How can a binder grip a surface where greasy side chains sit beside positive charges? This site on a molluscan cytosolic fatty-acid binding domain-containing protein combines a helix bearing valine, isoleucine, leucine and lysine with a loop bearing threonine, phenylalanine and another lysine. A partner must cover the nonpolar groups without stranding the polar ones.

The target sequence is: MAEKFVGHWKLEKSDNFDEYMKSMGVNVILRKVGNSITNYEEIRVDGDNWEIYITSTFKNQTLKFKLGEEIDETTMDGRKCKSTFTFEDNKLIQIQKGIKSGECDSHMARHIEGDDTLICTFRNIQKDIATVRTFKRYTP

The binder, a nanobody (VHH), starts as: QVQLQESGGGLVQAGGSLRLSCAVSGITVSKLIMYWYRQAPGKQRELVAIIIKNDFSAYADSAKGRFTISRDNTKNTVYLQMDNLKPEDTAVYYCNAEFGLGSYWGQGTQVTVSS

Here is the predicted structure of the unmutated complex.
Amino acid sequence: MAEKFVGHWKLEKSDNFDEYMKSMGVNVILRKVGNSITNYEEIRVDGDNWEIYITSTFKNQTLKFKLGEEIDETTMDGRKCKSTFTFEDNKLIQIQKGIKSGECDSHMARHIEGDDTLICTFRNIQKDIATVRTFKRYTP
Amino acid sequence: QVQLQESGGGLVQAGGSLRLSCAVSGITVSKLIMYWYRQAPGKQRELVAIIIKNDFSAYADSAKGRFTISRDNTKNTVYLQMDNLKPEDTAVYYCNAEFGLGSYWGQGTQVTVSS
Repeated sequence: MAEKFVGHWKLEKSDNFDEYMKSMGVNVILRKVGNSITNYEEIRVDGDNWEIYITSTFKNQTLKFKLGEEIDETTMDGRKCKSTFTFEDNKLIQIQKGIKSGECDSHMARHIEGDDTLICTFRNIQKDIATVRTFKRYTP
Repeated sequence: QVQLQESGGGLVQAGGSLRLSCAVSGITVSKLIMYWYRQAPGKQRELVAIIIKNDFSAYADSAKGRFTISRDNTKNTVYLQMDNLKPEDTAVYYCNAEFGLGSYWGQGTQVTVSS
């Protein structure tokens, strides 16, 4: 159910995130930043229209999208990408395509466990390297 | 308007130290992501150090253990302390600030390390 995604989420832990970022071409300095900060996500859902507000002590990002429609995205590490979101089997799936020749693409799945845990599984499609990031629901 | 001005460069012998300053006007440094880059003749500009809003800092491997980035909010200034300098540290050093969608650069300060 998409409504389970609605609310405020705080990053609790990351598994294999440094290797995932390295596989995506993120330089060592930005990886050190990424490994040291926490992220917050606020998710809003209205039918096929979603908003994800990502905040941190580094940079903030807003993703506003309609399921099935491609958007332009700039990642926090500065890569320009094309992203399409679908909702399948109670998972929000993002296919993030790199624009520059040689850049990798990412399959980014979000699903809810119980009522309070958001699991984000991000996978470099070309190299098959994945990270799992666990968020917990919180009241801001 | 946001302006950045580097200072503190110069000629120093290997093993010596310099402190670079990046004076910021037009915006409070505590709200900025601040970067130090360097560019040697004939080389690509490389990122050397970053400091973010909560004062977390990170360094290129070539600078780790020798360089320290810091900020002084009362002087609205960001510093790069460079210790145990080596000839390969010879470059023009630039500070760079990001705020929202804006990116602001200083003019650079030359650091020359003699052997």

Numbering is sequential along each chain and follows no antibody scheme. All structures and binding effects here are computed estimates that await experimental testing.

## Trial 1: F56L

Can leucine stand in for the CDR2 phenylalanine in F56L? The variant scores about level with the starting design. F56 rests against K32, V33 and S36 of the target helix, while the smaller leucine keeps only S36. The ring's extra reach apparently adds little here, and the edit is not kept.

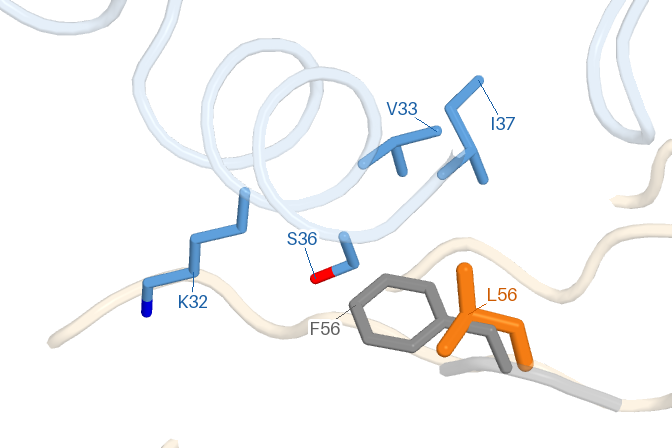
F56L beside target K32, V33, S36 and I37, with the old side chain gray, the new one orange and target residues blue. Each close-up shows one of several predicted models, with close polar atoms joined by dashes; a bond that most other predictions lack is treated as absent in the text.

## Trial 2: I33T/S103D

What does I33T/S103D do by placing a hydroxyl in CDR1 and an acid in CDR3? It is predicted to strengthen binding. Binder I33 lies against target F58 and K59. Threonine gives up K59 but still touches F58 and hydrogen-bonds to its backbone, and binder I50 now reaches F58 too. Position 103 makes no lasting target contact either way, so threonine is the likelier cause, though it is not isolated. Both edits carry forward.

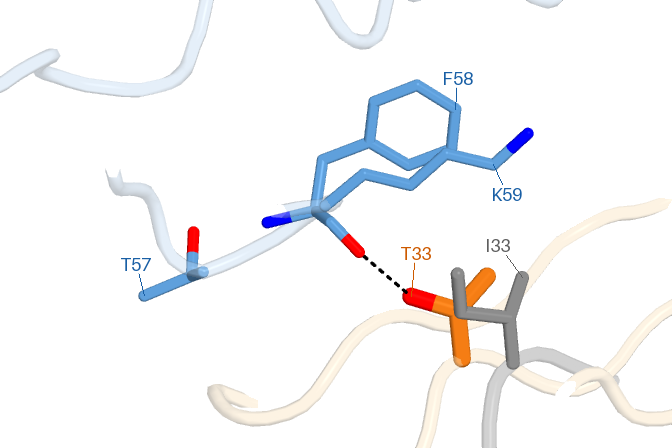
I33T beside target T57, F58 and K59.

## Trial 3: Y35F/F56R

How does the design respond when Y35F/F56R removes a hydroxyl and adds a charge? It scores far below the best design so far, with no reliable pose. Beforehand, Y35 in CDR1 only grazes target F58 and K59, while F56 covers the helix. Arginine might be repelled by target K32, but the missing hydroxyl could also matter.

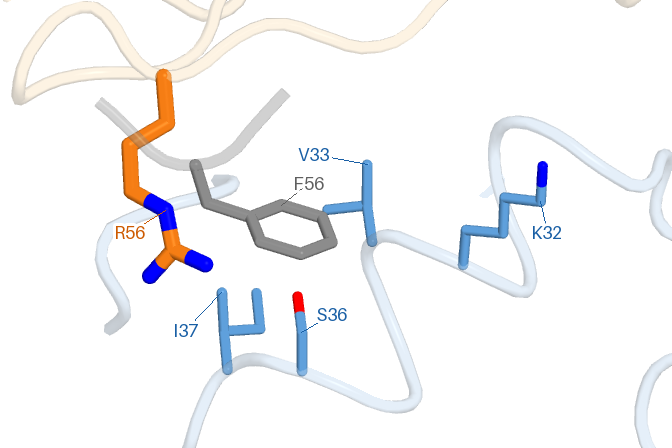
F56R beside target K32, V33, S36 and I37.

## Trial 4: I52F/E98Q

What follows from a larger side chain in CDR2 and a neutral one in CDR3, I52F/E98Q? The pair is inferior by the score. Binder I52 fits against target V33, T57 and F58, and E98 forms a salt bridge with target K59. The variant docks differently, with F52 on target D15, N16 and A130 and Q98 on target R123. Added bulk, lost charge or both may disfavor the original pose.

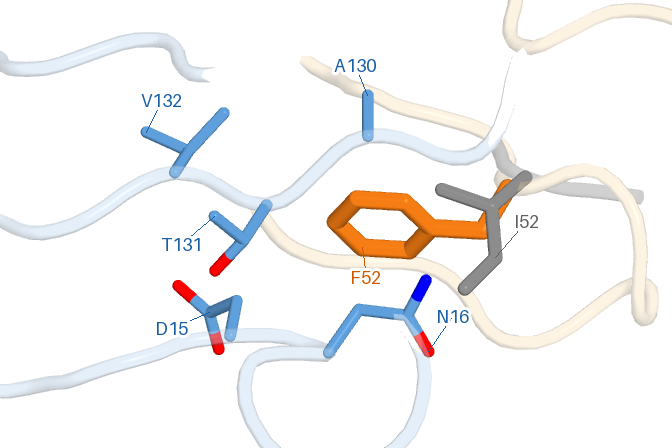
I52F beside target D15, N16, A130, T131 and V132, with the old binder laid onto the variant's pose.

## Trial 5: K53Y/A58Y

How do two tyrosines in CDR2, K53Y/A58Y, fare? They are predicted to weaken binding greatly, and the binder cannot be placed with confidence. Binder K53 ordinarily touches target T57, and A58 sits against target K32. A space that suits alanine may be too tight for a ring, although either edit could be responsible.

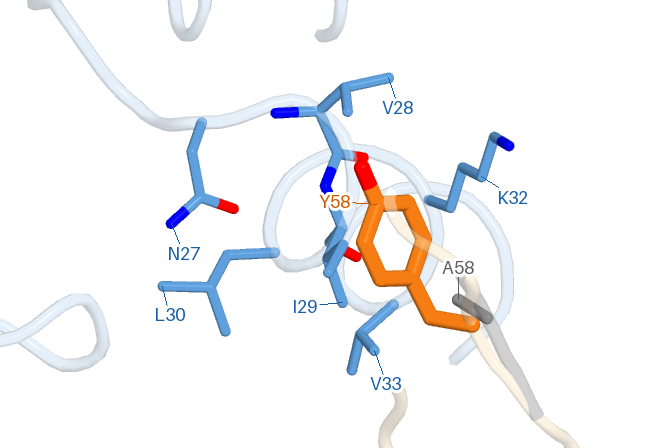
A58Y laid onto the earlier pose, beside target N27, V28, I29, L30, K32 and V33.

## Trial 6: T33L/E98V

What if T33L/E98V presents two nonpolar side chains to the target loop? The result scores far below the best design so far, and its pose is uncertain. Leucine cannot supply the side-chain hydrogen bond to the backbone of target F58, nor valine the salt bridge to target K59. Losing both plausibly leaves the loop poorly anchored.

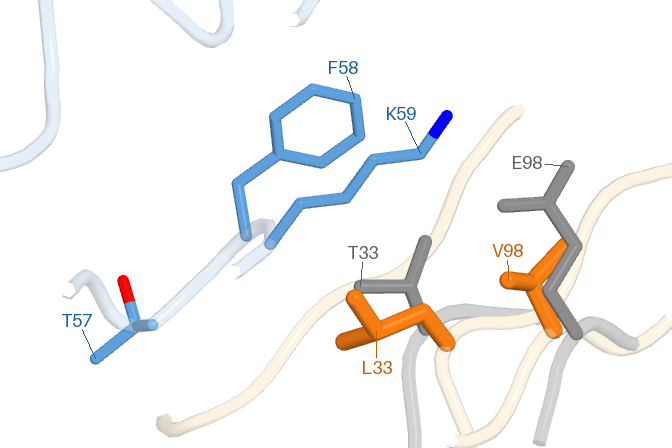
T33L/E98V laid onto the earlier pose, beside target T57, F58 and K59.

## Trial 7: T33V/F56L

Valine is shaped much like threonine, so what happens with T33V/F56L? Predicted binding weakens. Binder V33 still touches target F58 but lacks the hydrogen bond, and L56 again keeps only target S36. Because F56L alone makes little difference in the starting design, suspicion falls on the missing hydroxyl, though the edits may interact.

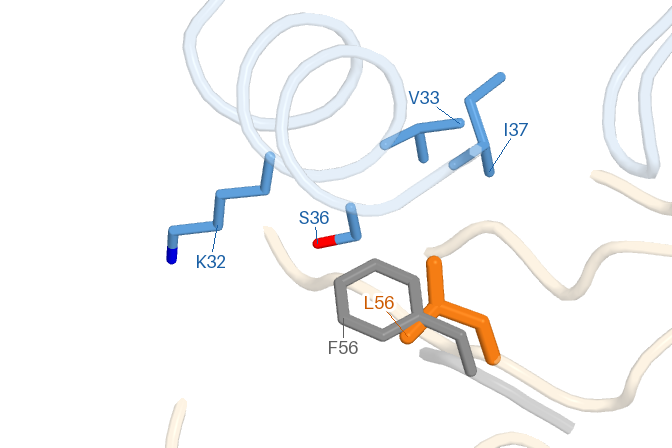
F56L beside target K32, V33, S36 and I37.

## Trial 8: N54D/Y59S

Where does N54D/Y59S lead, adding an acid to CDR2 and removing a ring? It scores above the best design so far, and both edits stay. D54 settles against target T57, which N54 only brushes. Binder Y59 has just glancing contact with target I29 and K32 at this stage, whereas S59 makes a backbone hydrogen bond to K32. Either edit could help seat CDR2.

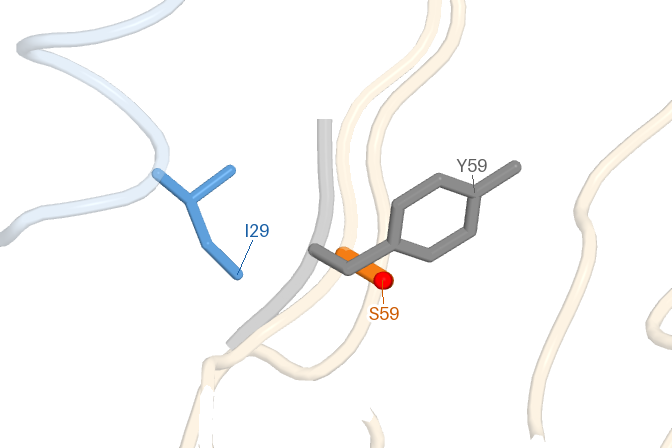
Y59S beside target I29.

## Trial 9: F56L/E98L

What comes of two leucines, F56L/E98L? The variant is far inferior by the score and has no dependable pose. It gives up the ring on the target helix and the acid paired with target K59. Since leucine at 56 is tolerated in the first trial, the lost salt bridge is the more probable explanation.

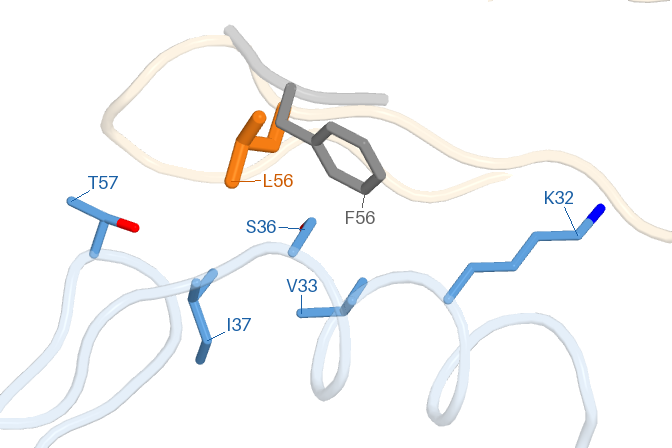
F56L laid onto the earlier pose, beside target K32, V33, S36, I37 and T57.

## Trial 10: K53I

Does it matter if K53I trades a flexible, charged CDR2 residue for a branched, nonpolar one? The edit is superior by the score and is kept. Both residues touch target T57 and share a backbone-to-backbone hydrogen bond with it, so those contacts do not explain the gain. Shedding positive charge near a lysine-bearing site may help.

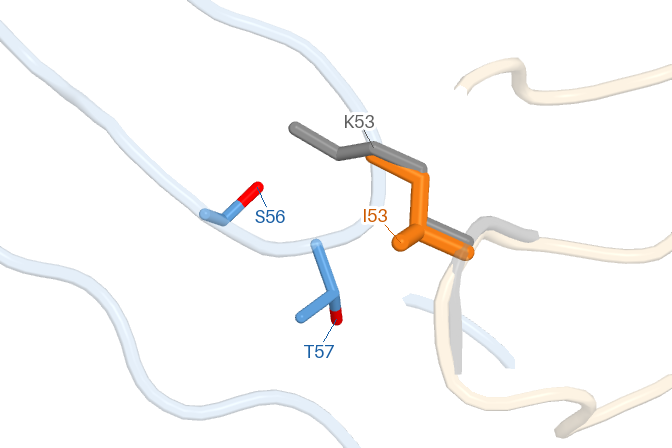
K53I beside target S56 and T57.

## Trial 11: T33W

How does the largest side chain behave in CDR1, with T33W? It is predicted to weaken binding sharply, leaving no trustworthy pose. Threonine fits against target F58 and bonds to its backbone, and tryptophan probably cannot match that close approach. Here the loss can be assigned to binder position 33 alone.

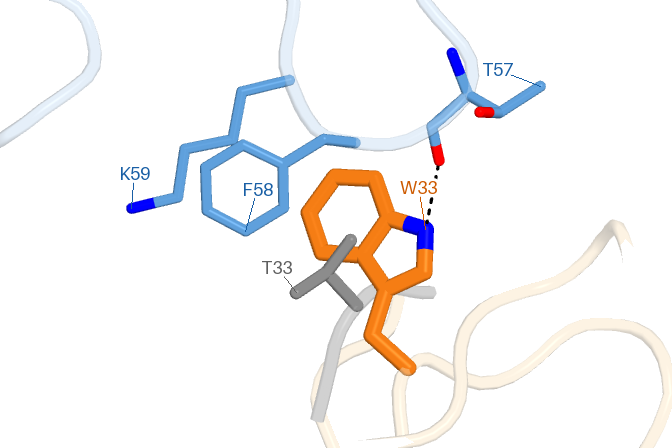
T33W beside target T57, F58 and K59.

## Trial 12: T33M/F56M

What about two flexible methionines, T33M/F56M? They score far below the best design so far, with no convincing placement on the target. The edits remove the hydroxyl that bonds to target F58 and the ring that covers the helix. This fits a preference for a small polar residue at binder position 33, but M56 may contribute.

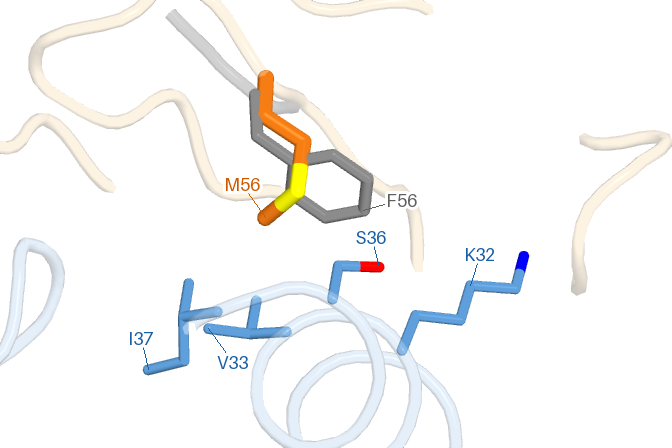
F56M beside target K32, V33, S36 and I37.

## Trial 13: I50Q

What is the effect of an amide at the start of CDR2, I50Q? Predicted binding becomes much weaker, and the pose is unresolved. I50 touches target I29, V33 and F58, bridging helix and loop. Glutamine would probably bury its polar end among side chains that offer no good hydrogen-bond partner.

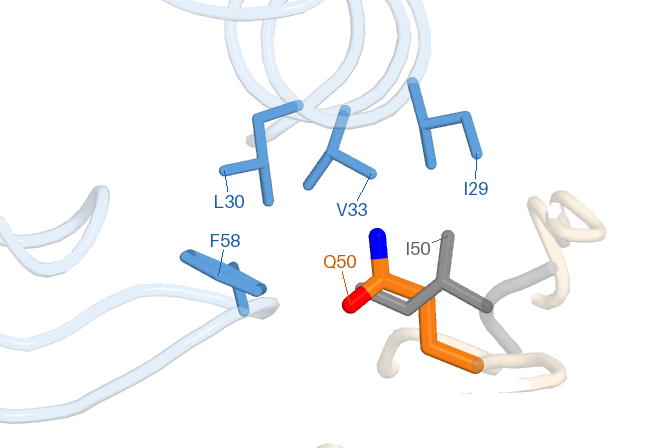
I50Q beside target I29, L30, V33 and F58.

## Trial 14: I53L/E98D

Do the two conservative edits of I53L/E98D make a difference? Together they score below the best design so far. L53 retains the contacts with target T57, and D98 still pairs with target K59. However, binder D54 loses a hydrogen bond that it makes to T57 by this stage. Altered branching or the shorter acid may shift the fit along the loop.

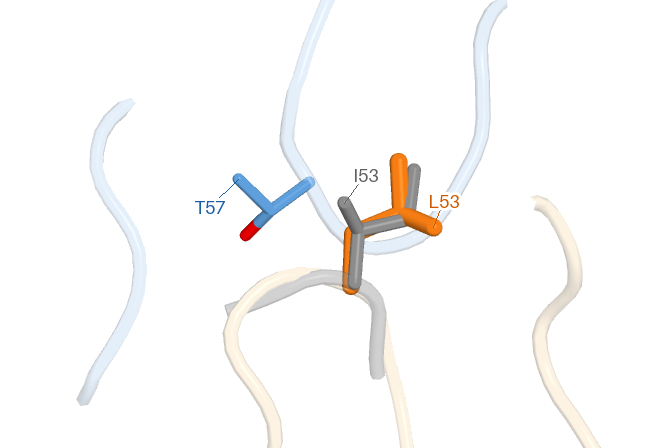
I53L beside target T57.

## Trial 15: D55G

What happens when D55G strips a side chain from CDR2? The design scores above the best so far, and glycine carries forward. Neither residue touches the target consistently, so contacts offer no explanation. Glycine may let the CDR2 turn adopt backbone angles that are less comfortable for aspartate.

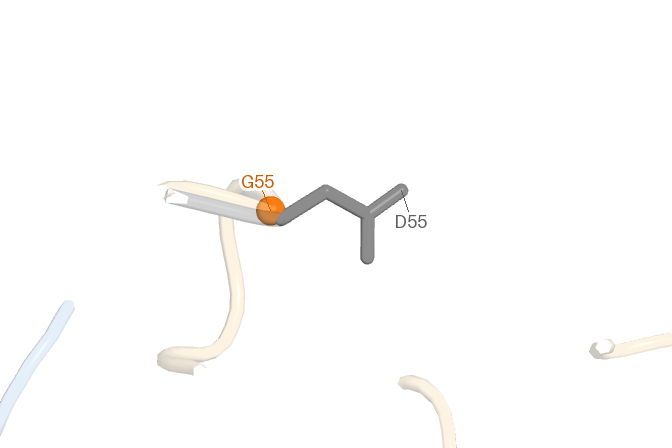
D55G, with no target residue close enough to be drawn.

## Trial 16: I52L/F56L

How does I52L/F56L fare, reshaping two residues while keeping them nonpolar? It is inferior by the score. L52 still meets target V33, T57 and F58, but L56 keeps only target S36, and binder I53 loses its backbone hydrogen bond with T57. Isoleucine at 52, branched close to the backbone, may help hold its neighbor in position, though this pair cannot establish that.

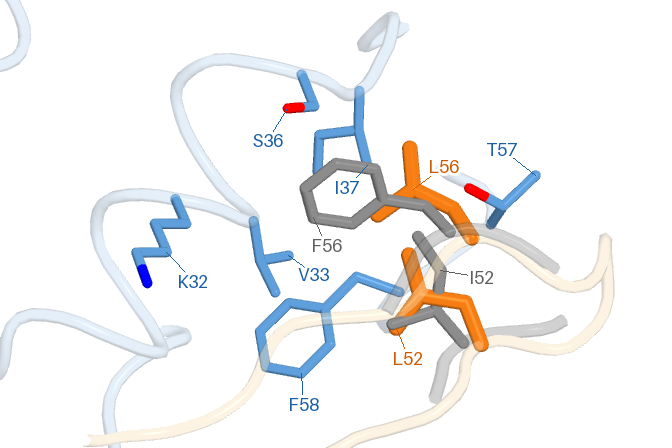
I52L/F56L beside target K32, V33, S36, I37, T57 and F58.

## Trial 17: D54N

What does restoring the original amide with D54N do? It is predicted to weaken binding greatly. Both residues touch and hydrogen-bond to target T57, although binder I53 no longer packs against T57 in the variant. That modest change hardly accounts for so large a drop, which suggests that the negative charge matters, perhaps through attraction to the target's lysines.

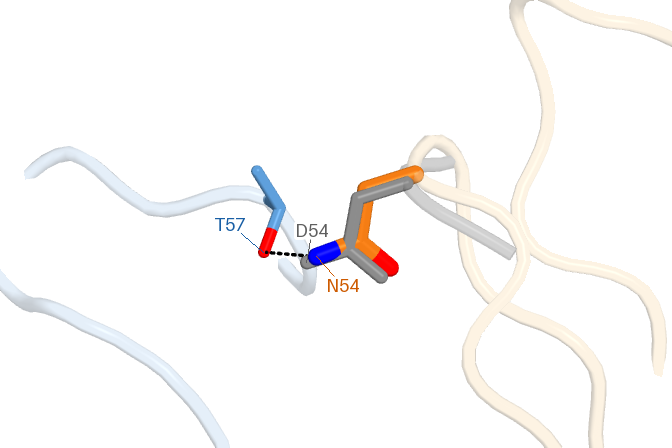
D54N beside target T57.

## What this target wants

The best design overall comes from trial 15. It carries I33T/K53I/N54D/D55G/Y59S/S103D, scores far above the start and has a confidently predicted interface.

Its sequence is: QVQLQESGGGLVQAGGSLRLSCAVSGITVSKLTMYWYRQAPGKQRELVAIIIIDGFSASADSAKGRFTISRDNTKNTVYLQMDNLKPEDTAVYYCNAEFGLGDYWGQGTQVTVSS

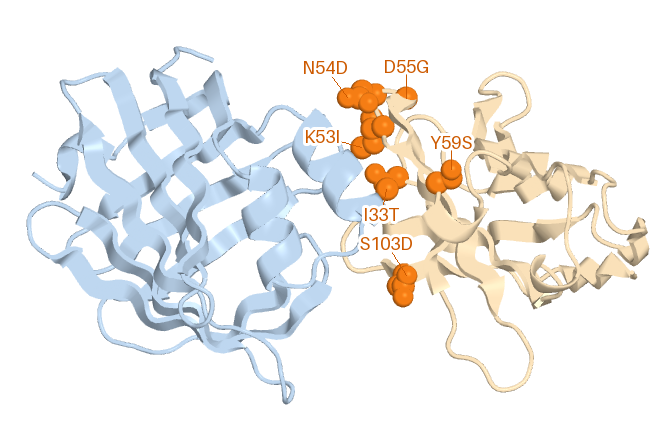
The whole final complex, with the target pale blue, the binder pale orange and side chains that differ from the start as orange spheres.

The predictions favor a nonpolar center with polar anchors around it. Binder I50 and I52 span the target's helix and its loop residue F58, supported on the helix by L47, F56, A58 and A60. Position 56 accepts leucine in the starting design, though without gain.

Along the target loop, they favor a small hydrogen-bonding threonine at binder position 33, isoleucine at 53 and aspartate at 54, with glycine just outside the interface at 55. Binder acids meet both target lysines, D61 pairing with K32 and E98 with K59. D61 is untested, and every replacement of E98 scores lower, though always alongside another edit. The separate value of S59 and D103 is unknown.

The clearest things to avoid are great bulk at binder position 33, a polar amide at 50 and loss of the charge at 54. Paired edits also caution, less conclusively, against rings at 52 or 58, a positive charge at 56 and giving up the glutamate at 98.